# Refining an antibody Fv against Maturase K

The starting design is an antibody Fv modelled against Maturase K from Bacillaceae, at a site made of loops and adjoining helices.

Target sequence, possibly a single domain: MSLQELSRFDVLQSQFKVDDLGIPPEKQKILDRLFHFLYEYTDLLYLSFIREEVLVQYLQYHAKNHFRILSFSEVVKDLKFFIWFLKNKKEINCVIDLDFSLLHINLWKEL

Starting design: VH: QVQLVQSGAEVKKPGASVKVSCKAFGYTFTDFGIHWVRQAPGQGLEWVGWINTNSGFTNYAQKFQGRVTMTRDTSISTAYMELSRLRSDDTAVYYCARRGDYGEGFGIWGQGTMVTVSS VL: DIQMTQSPSSVSASVGDRVTIACRASESVNSFLNWYQQRPGKAPQLLIYAASNLQSGVPSRFSGSGSGTDFTLTINSLQPEDFATYYCQQFYRYPWTFGGGTKLEIK

The two are predicted to dock like this:
Amino acid sequence: MSLQELSRFDVLQSQFKVDDLGIPPEKQKILDRLFHFLYEYTDLLYLSFIREEVLVQYLQYHAKNHFRILSFSEVVKDLKFFIWFLKNKKEINCVIDLDFSLLHINLWKEL
Amino acid sequence: QVQLVQSGAEVKKPGASVKVSCKAFGYTFTDFGIHWVRQAPGQGLEWVGWINTNSGFTNYAQKFQGRVTMTRDTSISTAYMELSRLRSDDTAVYYCARRGDYGEGFGIWGQGTMVTVSS
Amino acid sequence: DIQMTQSPSSVSASVGDRVTIACRASESVNSFLNWYQQRPGKAPQLLIYAASNLQSGVPSRFSGSGSGTDFTLTINSLQPEDFATYYCQQFYRYPWTFGGGTKLEIK
């Protein structure tokens, strides 16, 4: 099947659908939030090209949300699980070194 | 075949604005963002910014913030870049580009639009 | 902004030569580095994406290597059509930035 026959939505979403990976329902919600953010606010097609800046942008997105539906600790939990998921379930060798204490002080509290 | 076709060359005076169009063919327009890259005569390449063609979200290089606006019309598969308060050093070929199928590299480029700003 | 420095700015070479072009980033960009070829009067064309991946349709004499801050484009057995300007480009952090270019000229 050629990539021209699948939408970006389908290609990106399929990388989050991992039938035999044993992801609990509450962790699946984290993956759903990350998928929708990546789809709407990035040009990403493949998770192997995730960059540290994109993860910071996810935090910024939630910091700027009028209702702040997720707390800082919940956003950090999302990102830590996603980084674990990339490494352990998708075997994506990405170098991500986020300092959440600095992000809390310098970004989250300033927004 | 996948291609991007840009509007024709423009000659402008300092202080004016220019709007360059980029029409997509051969793929689902909303599946890929459109990036804009410029090249002054005899010079290298400079990224201007990009637009997510599905959501309309934009990100601009800081040096263009406040002077550039990127939009799209999904009904005609066309992206636009408007640059205001033109200066002579904005004289350049402006390219639109789309990433390739497998990575973030720009695998698809428009033919370029020469914008000349002279008094 | 991440500064991309290419060297040399120009190189003279003969058909059949092996040519290497260096690109250095002012800070780590991991492997998020692309290489482009630009012939006079034409749009750039993608050669290598993500440091070492050959774009579809690009001859195997082109290769890329490196990670972090130091990257190399290698052209083995230079052909007449390879005389062009070459640019590296990082896509690790906005704004995405290009190197100043390396002009490859016939000797």

All structures and binding effects described here are computed, and none is measured. Numbering is sequential along each chain. Binder residues carry the prefix VH or VL, and all others belong to the target.

VH D31 lies against target S7 and R8, while CDR-H2 covers the stretch from Y39 to D43. CDR-H3 reaches L3, D43, L45, Y46 and F49. VL gathers several side chains around F49 and makes backbone hydrogen bonds to R51 and E53. This design is the first lead.

## Variant 1: VH G33N and VH D101L

With VH G33N and VH D101L, the Fv is predicted to be a tighter partner. In CDR-H1, the glycine's backbone hydrogen bond to target D43 gives way to an asparagine that rests on D43 and bonds to the T42 backbone. In CDR-H3, the aspartate only grazes L45 and Y46, whereas leucine packs against L6 and bonds through its backbone to Y46.

A nonpolar side chain plausibly suits these greasy neighbours, but either mutation could supply the gain. Both carry forward into the current lead.

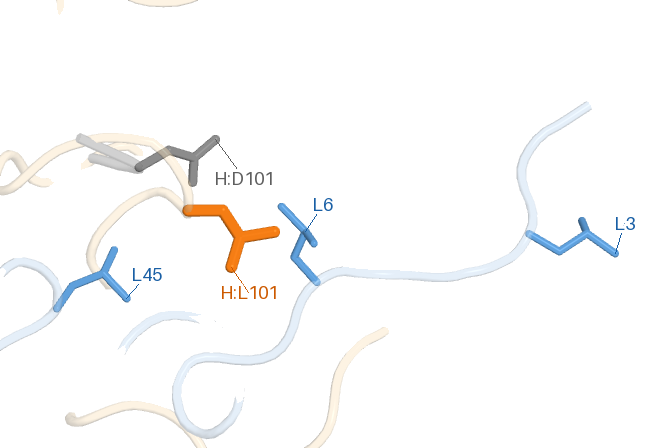
VH D101L is shown with the old side chain gray, the new one orange, and target L3, L6 and L45 blue. The close-ups each come from a single predicted structure, whose polar contacts are dashed; some don't hold up in repeat predictions, and the text doesn't count them.

## Variant 2: VH W50L and VH Y102I

VH W50L and VH Y102I make the Fv far inferior to the current lead in predicted binding. The CDR-H2 tryptophan lies against target T42 and the CDR-H3 tyrosine against L6, but the variant cannot be placed reliably on the target. Smaller, branched side chains may fail to replace one or both broad rings. The pair is discarded.

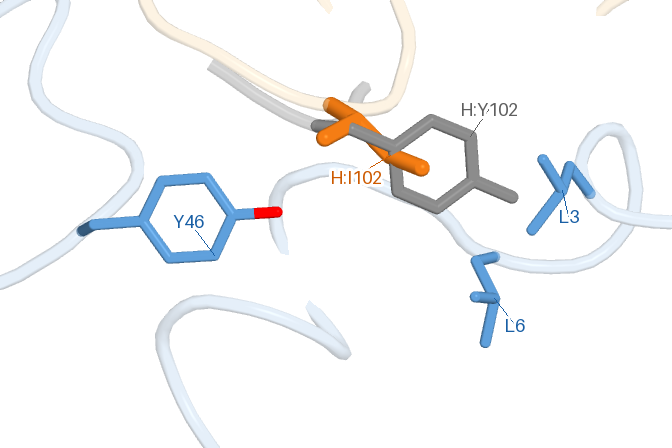
VH Y102I is shown with target L3, L6 and Y46.

## Variant 3: VH N59Y and VL F91T

VH N59Y with VL F91T gives a much lower computed affinity than the current lead. Beforehand, the CDR-H2 asparagine hardly reaches target Q57, and the CDR-L3 phenylalanine meets F49. No dependable binding arrangement emerges afterward. Lost aromatic packing and crowding by the new tyrosine are both possible causes, and neither mutation is kept.

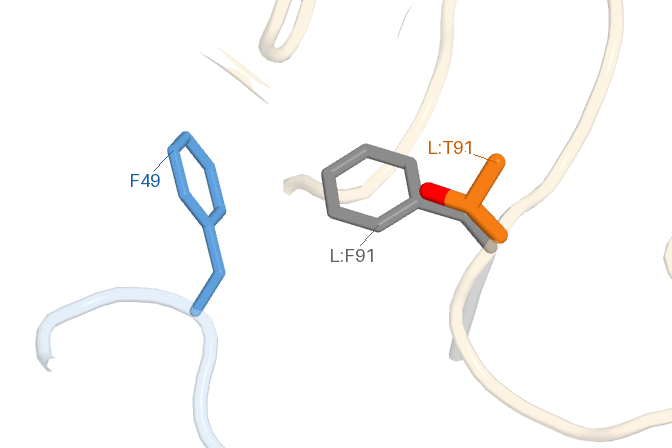
VL F91T is shown with target F49.

## Variant 4: VH N54R

For VH N54R, predicted affinity declines. This CDR-H2 residue trades a hydrogen bond to target E40 for a salt bridge and adds packing against Y39. Meanwhile VH D31 loses contacts with R8 and the F9 backbone. The local chemistry looks favorable and does not explain the decline, and the current lead stands.

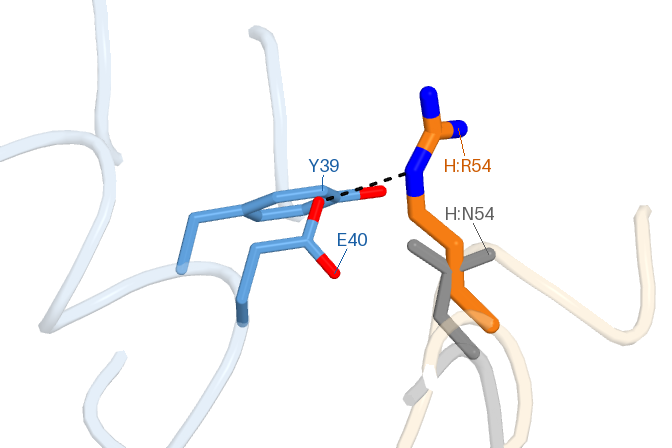
VH N54R is shown with target Y39 and E40.

## Variant 5: VL Y94T

With VL Y94T, the modelled interface is likely about as good as the current lead's. Threonine in CDR-L3 preserves both the backbone hydrogen bond and the packing with target E53, and adds a side-chain hydrogen bond to it. The ring therefore seems dispensable, but the mutation brings no clear gain and is left out.

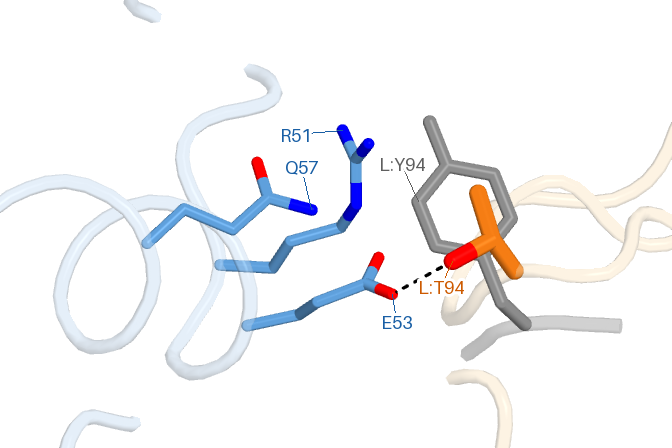
VL Y94T is shown with target R51, E53 and Q57.

## Variant 6: VH L101D and VH Y102S

Introducing VH L101D and VH Y102S is expected to loosen binding. Both CDR-H3 residues give up their packing against target L6. The aspartate retains the backbone bond to Y46 but sits against the similarly charged E5, and the serine only brushes Y46. Repulsion and lost nonpolar contact may both contribute. The current lead is unchanged.

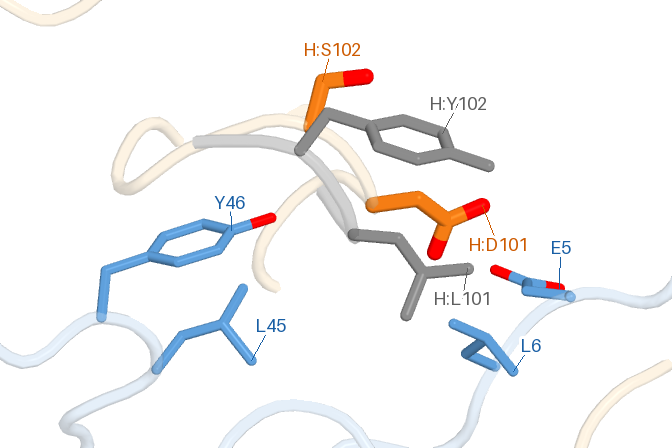
VH L101D and VH Y102S are shown with target E5, L6, L45 and Y46.

## Variant 7: VH N33H

VH N33H leaves the Fv inferior to the current lead in modelled binding. Like asparagine, histidine bonds to the target T42 backbone and rests on D43. Elsewhere, CDR-H2 gains contacts with E40 and Y41 while VH D31 loses some with R8 and F9. The larger ring may fit less easily, though the contacts give no clear cause. Asparagine stays.

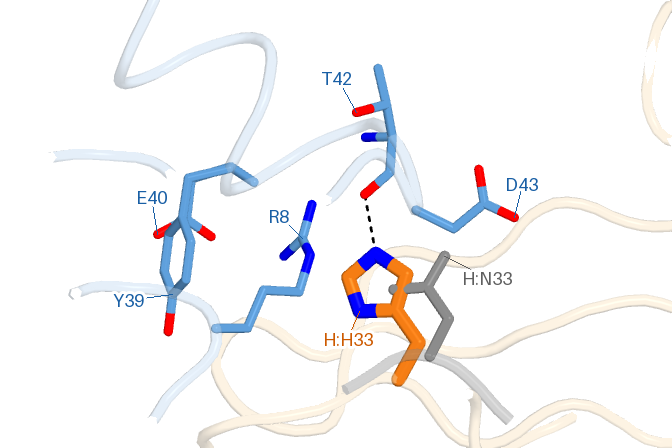
VH N33H is shown with target R8, Y39, E40, T42 and D43.

## Variant 8: VH F32H

VH F32H has a higher predicted affinity than the current lead. Phenylalanine at this CDR-H1 position leans on target R8, whereas histidine lies against S7 and hydrogen bonds to the L6 backbone. Neighbouring VH D31 exchanges its earlier R8 and F9 contacts for a backbone-to-backbone bond with R8.

Histidine keeps a flat ring while adding nitrogens capable of hydrogen bonding, which probably suits this accessible stretch of target backbone. The variant becomes the current lead.

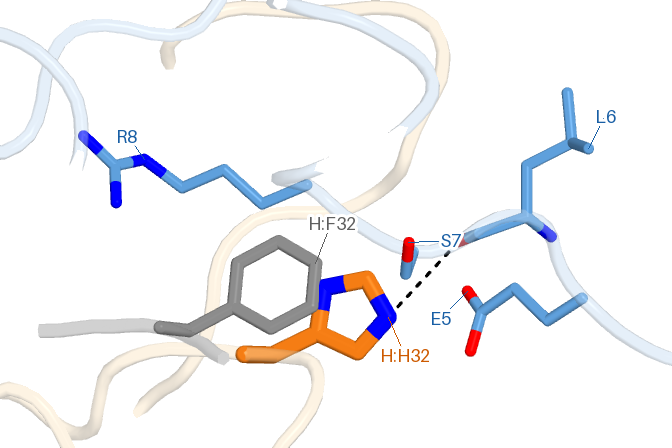
VH F32H is shown with target E5, L6, S7 and R8.

## Variant 9: VH N54R

When VH N54R is made in the new lead, computed affinity holds about steady. The asparagine now only skims target Y39, while arginine again packs there and forms a salt bridge with E40. The cost of ordering and desolvating a long, charged side chain may offset those contacts. The mutation is not adopted.

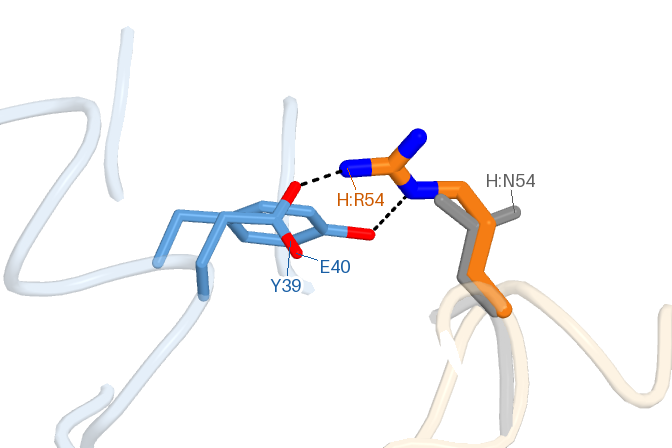
VH N54R is shown beside target Y39 and E40.

## Variant 10: VL Y92E

With VL Y92E, the modelled interface is likely worse than the current lead's. The backbone bond from this CDR-L3 position to target R51 survives, and VL F91 gains one too. Glutamate forms no salt bridge with R51 despite their opposite charges. The contacts leave the decline unexplained, and tyrosine is retained.

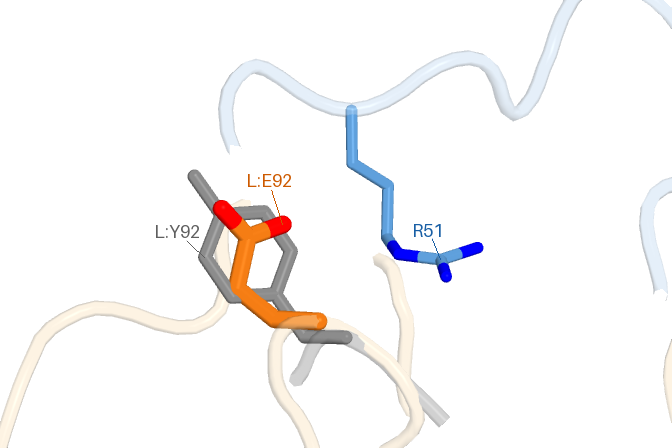
VL Y92E is shown with target R51.

## Variant 11: VH H32T

An Fv carrying VH H32T is predicted to be a looser partner. Histidine's contacts with target S7 and the L6 backbone disappear, and threonine finds no lasting replacement. VH R98 also loses a salt bridge with E5. Threonine is probably too short, suggesting that this position needs reach as well as polarity. Histidine stays.

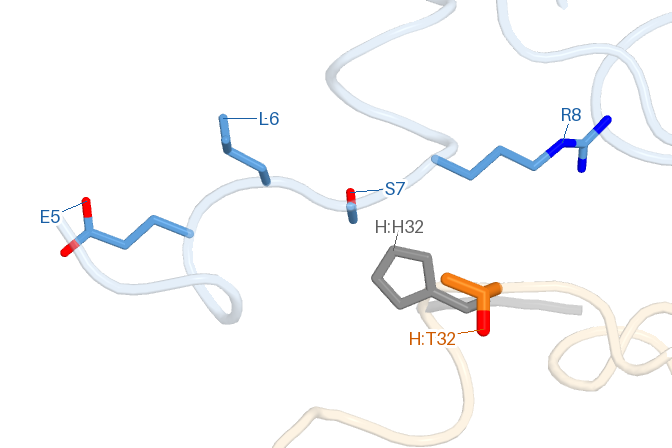
VH H32T is shown with target E5, L6, S7 and R8.

## Variant 12: VH H35N

VH H35N puts the Fv behind the current lead in expected binding. The CDR-H1 histidine touches target D43, but the shorter asparagine makes no persistent contact. Other residues gain contacts around E40 to D43, while VH D31 and VH H32 lose their bonds to the R8 and L6 backbone. VH H35 may thus help position its loop, and it is retained.

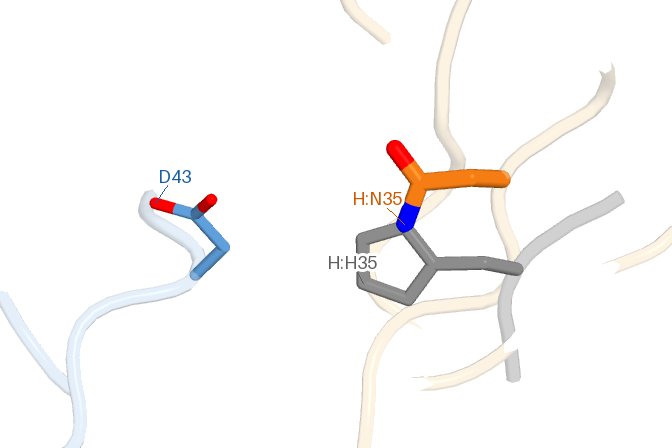
VH H35N is shown with target D43.

## Variant 13: VH L101V

VH L101V has a predicted affinity similar to the current lead's. Valine loses leucine's contact with target L6 but maintains the packing against E5 and the backbone bond to Y46. A smaller nonpolar residue apparently suffices, so reaching L6 seems inessential. The current lead keeps leucine.

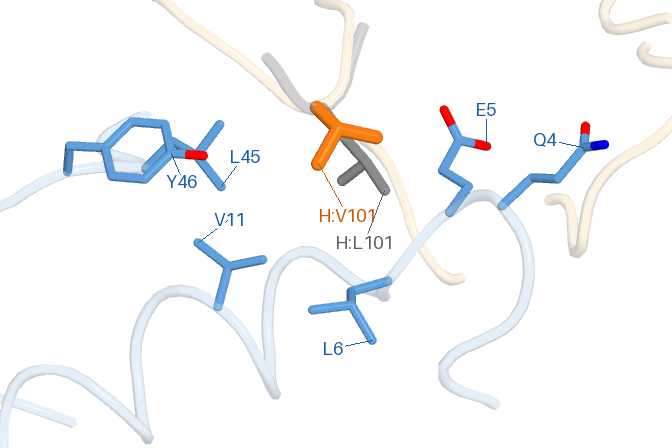
VH L101V is shown with target Q4, E5, L6, V11, L45 and Y46.

## Variant 14: VH N33S and VH L101D

For VH N33S with VH L101D, computed affinity falls sharply. Asparagine in this lead makes only glancing contact with target T42 and D43, as does serine. Aspartate keeps the backbone bond to Y46 but loses leucine's packing and again brings negative charge near E5. VH H32 also releases L6 and S7.

Repulsion would fit both this result and variant 6, although neither isolates the aspartate. The pair is rejected.

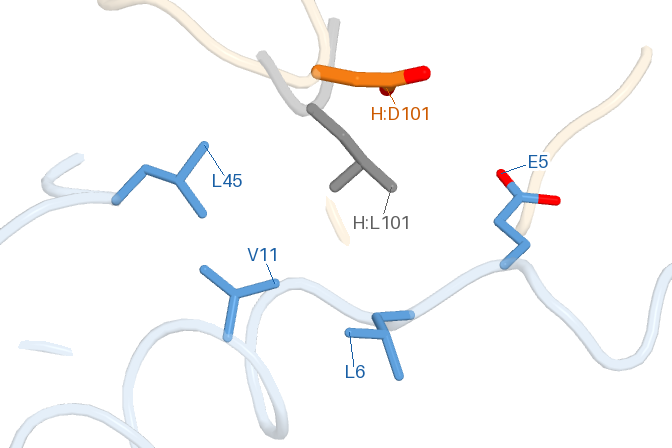
VH L101D is shown with target E5, L6, V11 and L45.

## Variant 15: VH Y102E and VH G105A

With VH Y102E and VH G105A, the modelled interface is likely better than the current lead's. Glutamate, like tyrosine, only grazes target Y46, and neither glycine nor alanine engages the target consistently. Between them in CDR-H3, VH E104 gains packing against L44.

Direct contacts explain little here. The pair may favor a useful loop shape, since alanine is less flexible than glycine, but their separate contributions are unknown. Both enter the current lead.

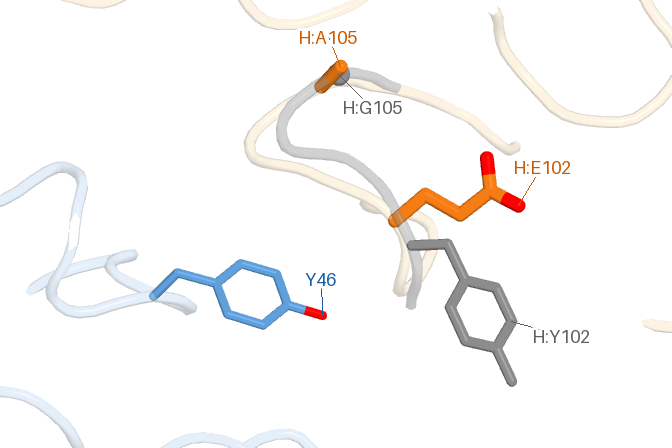
VH Y102E and VH G105A are shown with target Y46.

## Variant 16: VH D31T

VH D31T is expected to weaken binding. Threonine reproduces the aspartate's packing against target S7 and its backbone bond with R8, but adjacent VH H32 loses contact with S7. A side chain branched near the backbone may disturb the fit of CDR-H1. Aspartate remains.

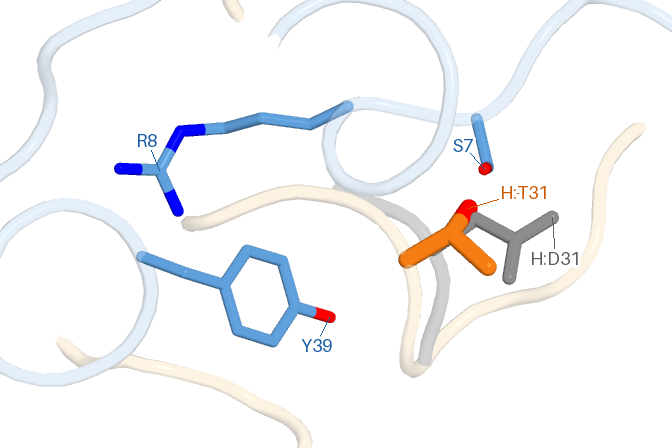
VH D31T is shown with target S7, R8 and Y39.

## Variant 17: VH E104F and VL R93F

VH E104F and VL R93F make predicted binding far inferior to that of the current lead. The CDR-H3 glutamate lies against target L44, L45 and F49 and hydrogen bonds to the backbone of L45 and Y46. Phenylalanine cannot make those side-chain bonds and retains only the F49 contact. In CDR-L3, replacing arginine removes most of its contact with E53, along with a complementary charge. Either loss could matter, and both mutations are dropped.

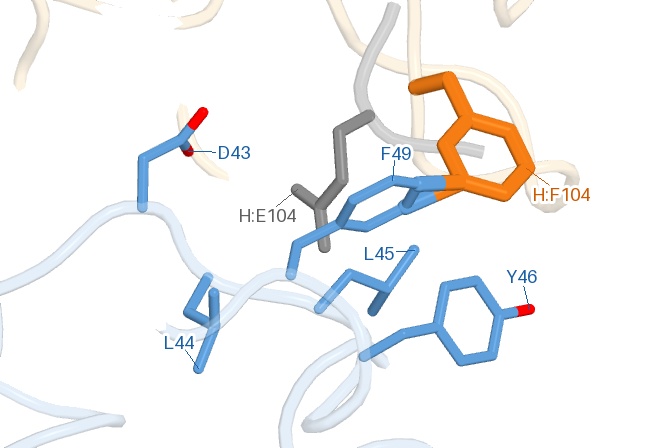
VH E104F is shown with target D43, L44, L45, Y46 and F49.

## Variant 18: VH S55R

VH S55R gives a lower computed affinity than the current lead. The CDR-H2 serine scarcely meets target E40, whereas arginine lies along it and forms a salt bridge. However, VH H32 loses its contacts with L6 and S7, and VH D31 rearranges around R8 and F9. The local gain may come at the expense of CDR-H1, and serine is kept.

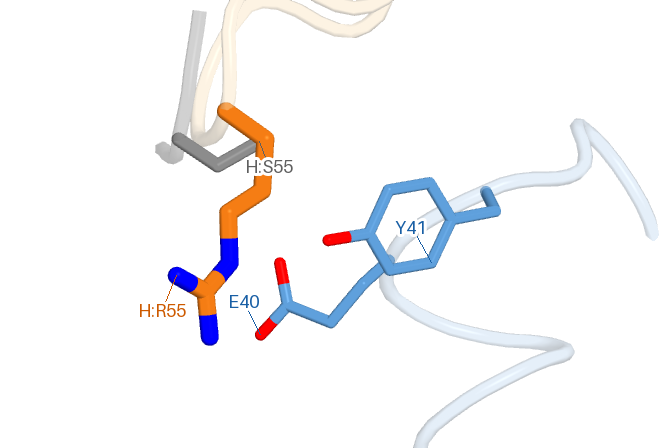
VH S55R is shown with target E40 and Y41.

## The final design

Variant 15 is the best overall and is predicted to bind far better than the starting design. It carries VH F32H, VH G33N, VH D101L, VH Y102E and VH G105A, with VL unchanged.

Final sequence: VH: QVQLVQSGAEVKKPGASVKVSCKAFGYTFTDHNIHWVRQAPGQGLEWVGWINTNSGFTNYAQKFQGRVTMTRDTSISTAYMELSRLRSDDTAVYYCARRGLEGEAFGIWGQGTMVTVSS VL: DIQMTQSPSSVSASVGDRVTIACRASESVNSFLNWYQQRPGKAPQLLIYAASNLQSGVPSRFSGSGSGTDFTLTINSLQPEDFATYYCQQFYRYPWTFGGGTKLEIK

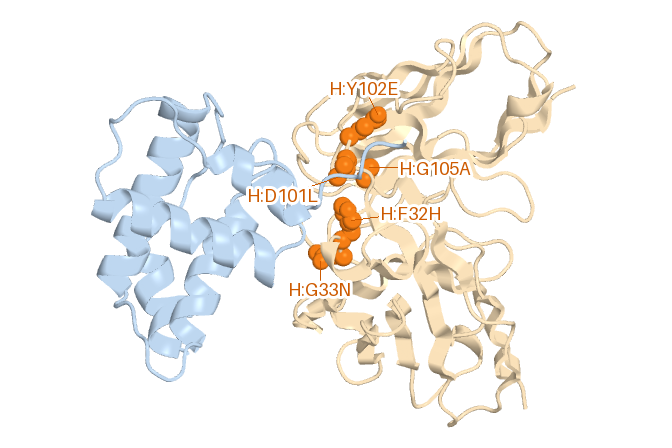
The final complex is shown with the target pale blue, the binder pale orange, and side chains that differ from the start as orange spheres.

## What this target wants from a binder

Along target E5 to R8, the predictions favor aspartate at VH 31 and a ring that can hydrogen bond, histidine, at VH 32. They accept leucine or valine at VH 101, while VH R98 pairs with E5.

Target D43 is met by the polar side chains of VH N33, VH H35 and VH R99. Nearby, aromatic VH W50 and VH F57 cover Y41, and VH N52 and VH E104 bond to target backbone. VL F32 and VL F91 offer rings to F49, while VL Y92, VL R93 and VL Y94 engage R51 and E53, with threonine also tolerated at VL 94. Several of these roles rest only on modelled contacts or paired mutations.

The predictions argue against shortening VH H32 or VH H35, histidine at VH 33, and glutamate at VL 92. Paired mutations also suggest avoiding negative charge at VH 101 and preserving VH W50, VH E104, VL F91 and VL R93. Arginine at VH 54 or VH 55 brings no predicted benefit despite its salt bridge to E40, so small polar residues remain the favored choice there.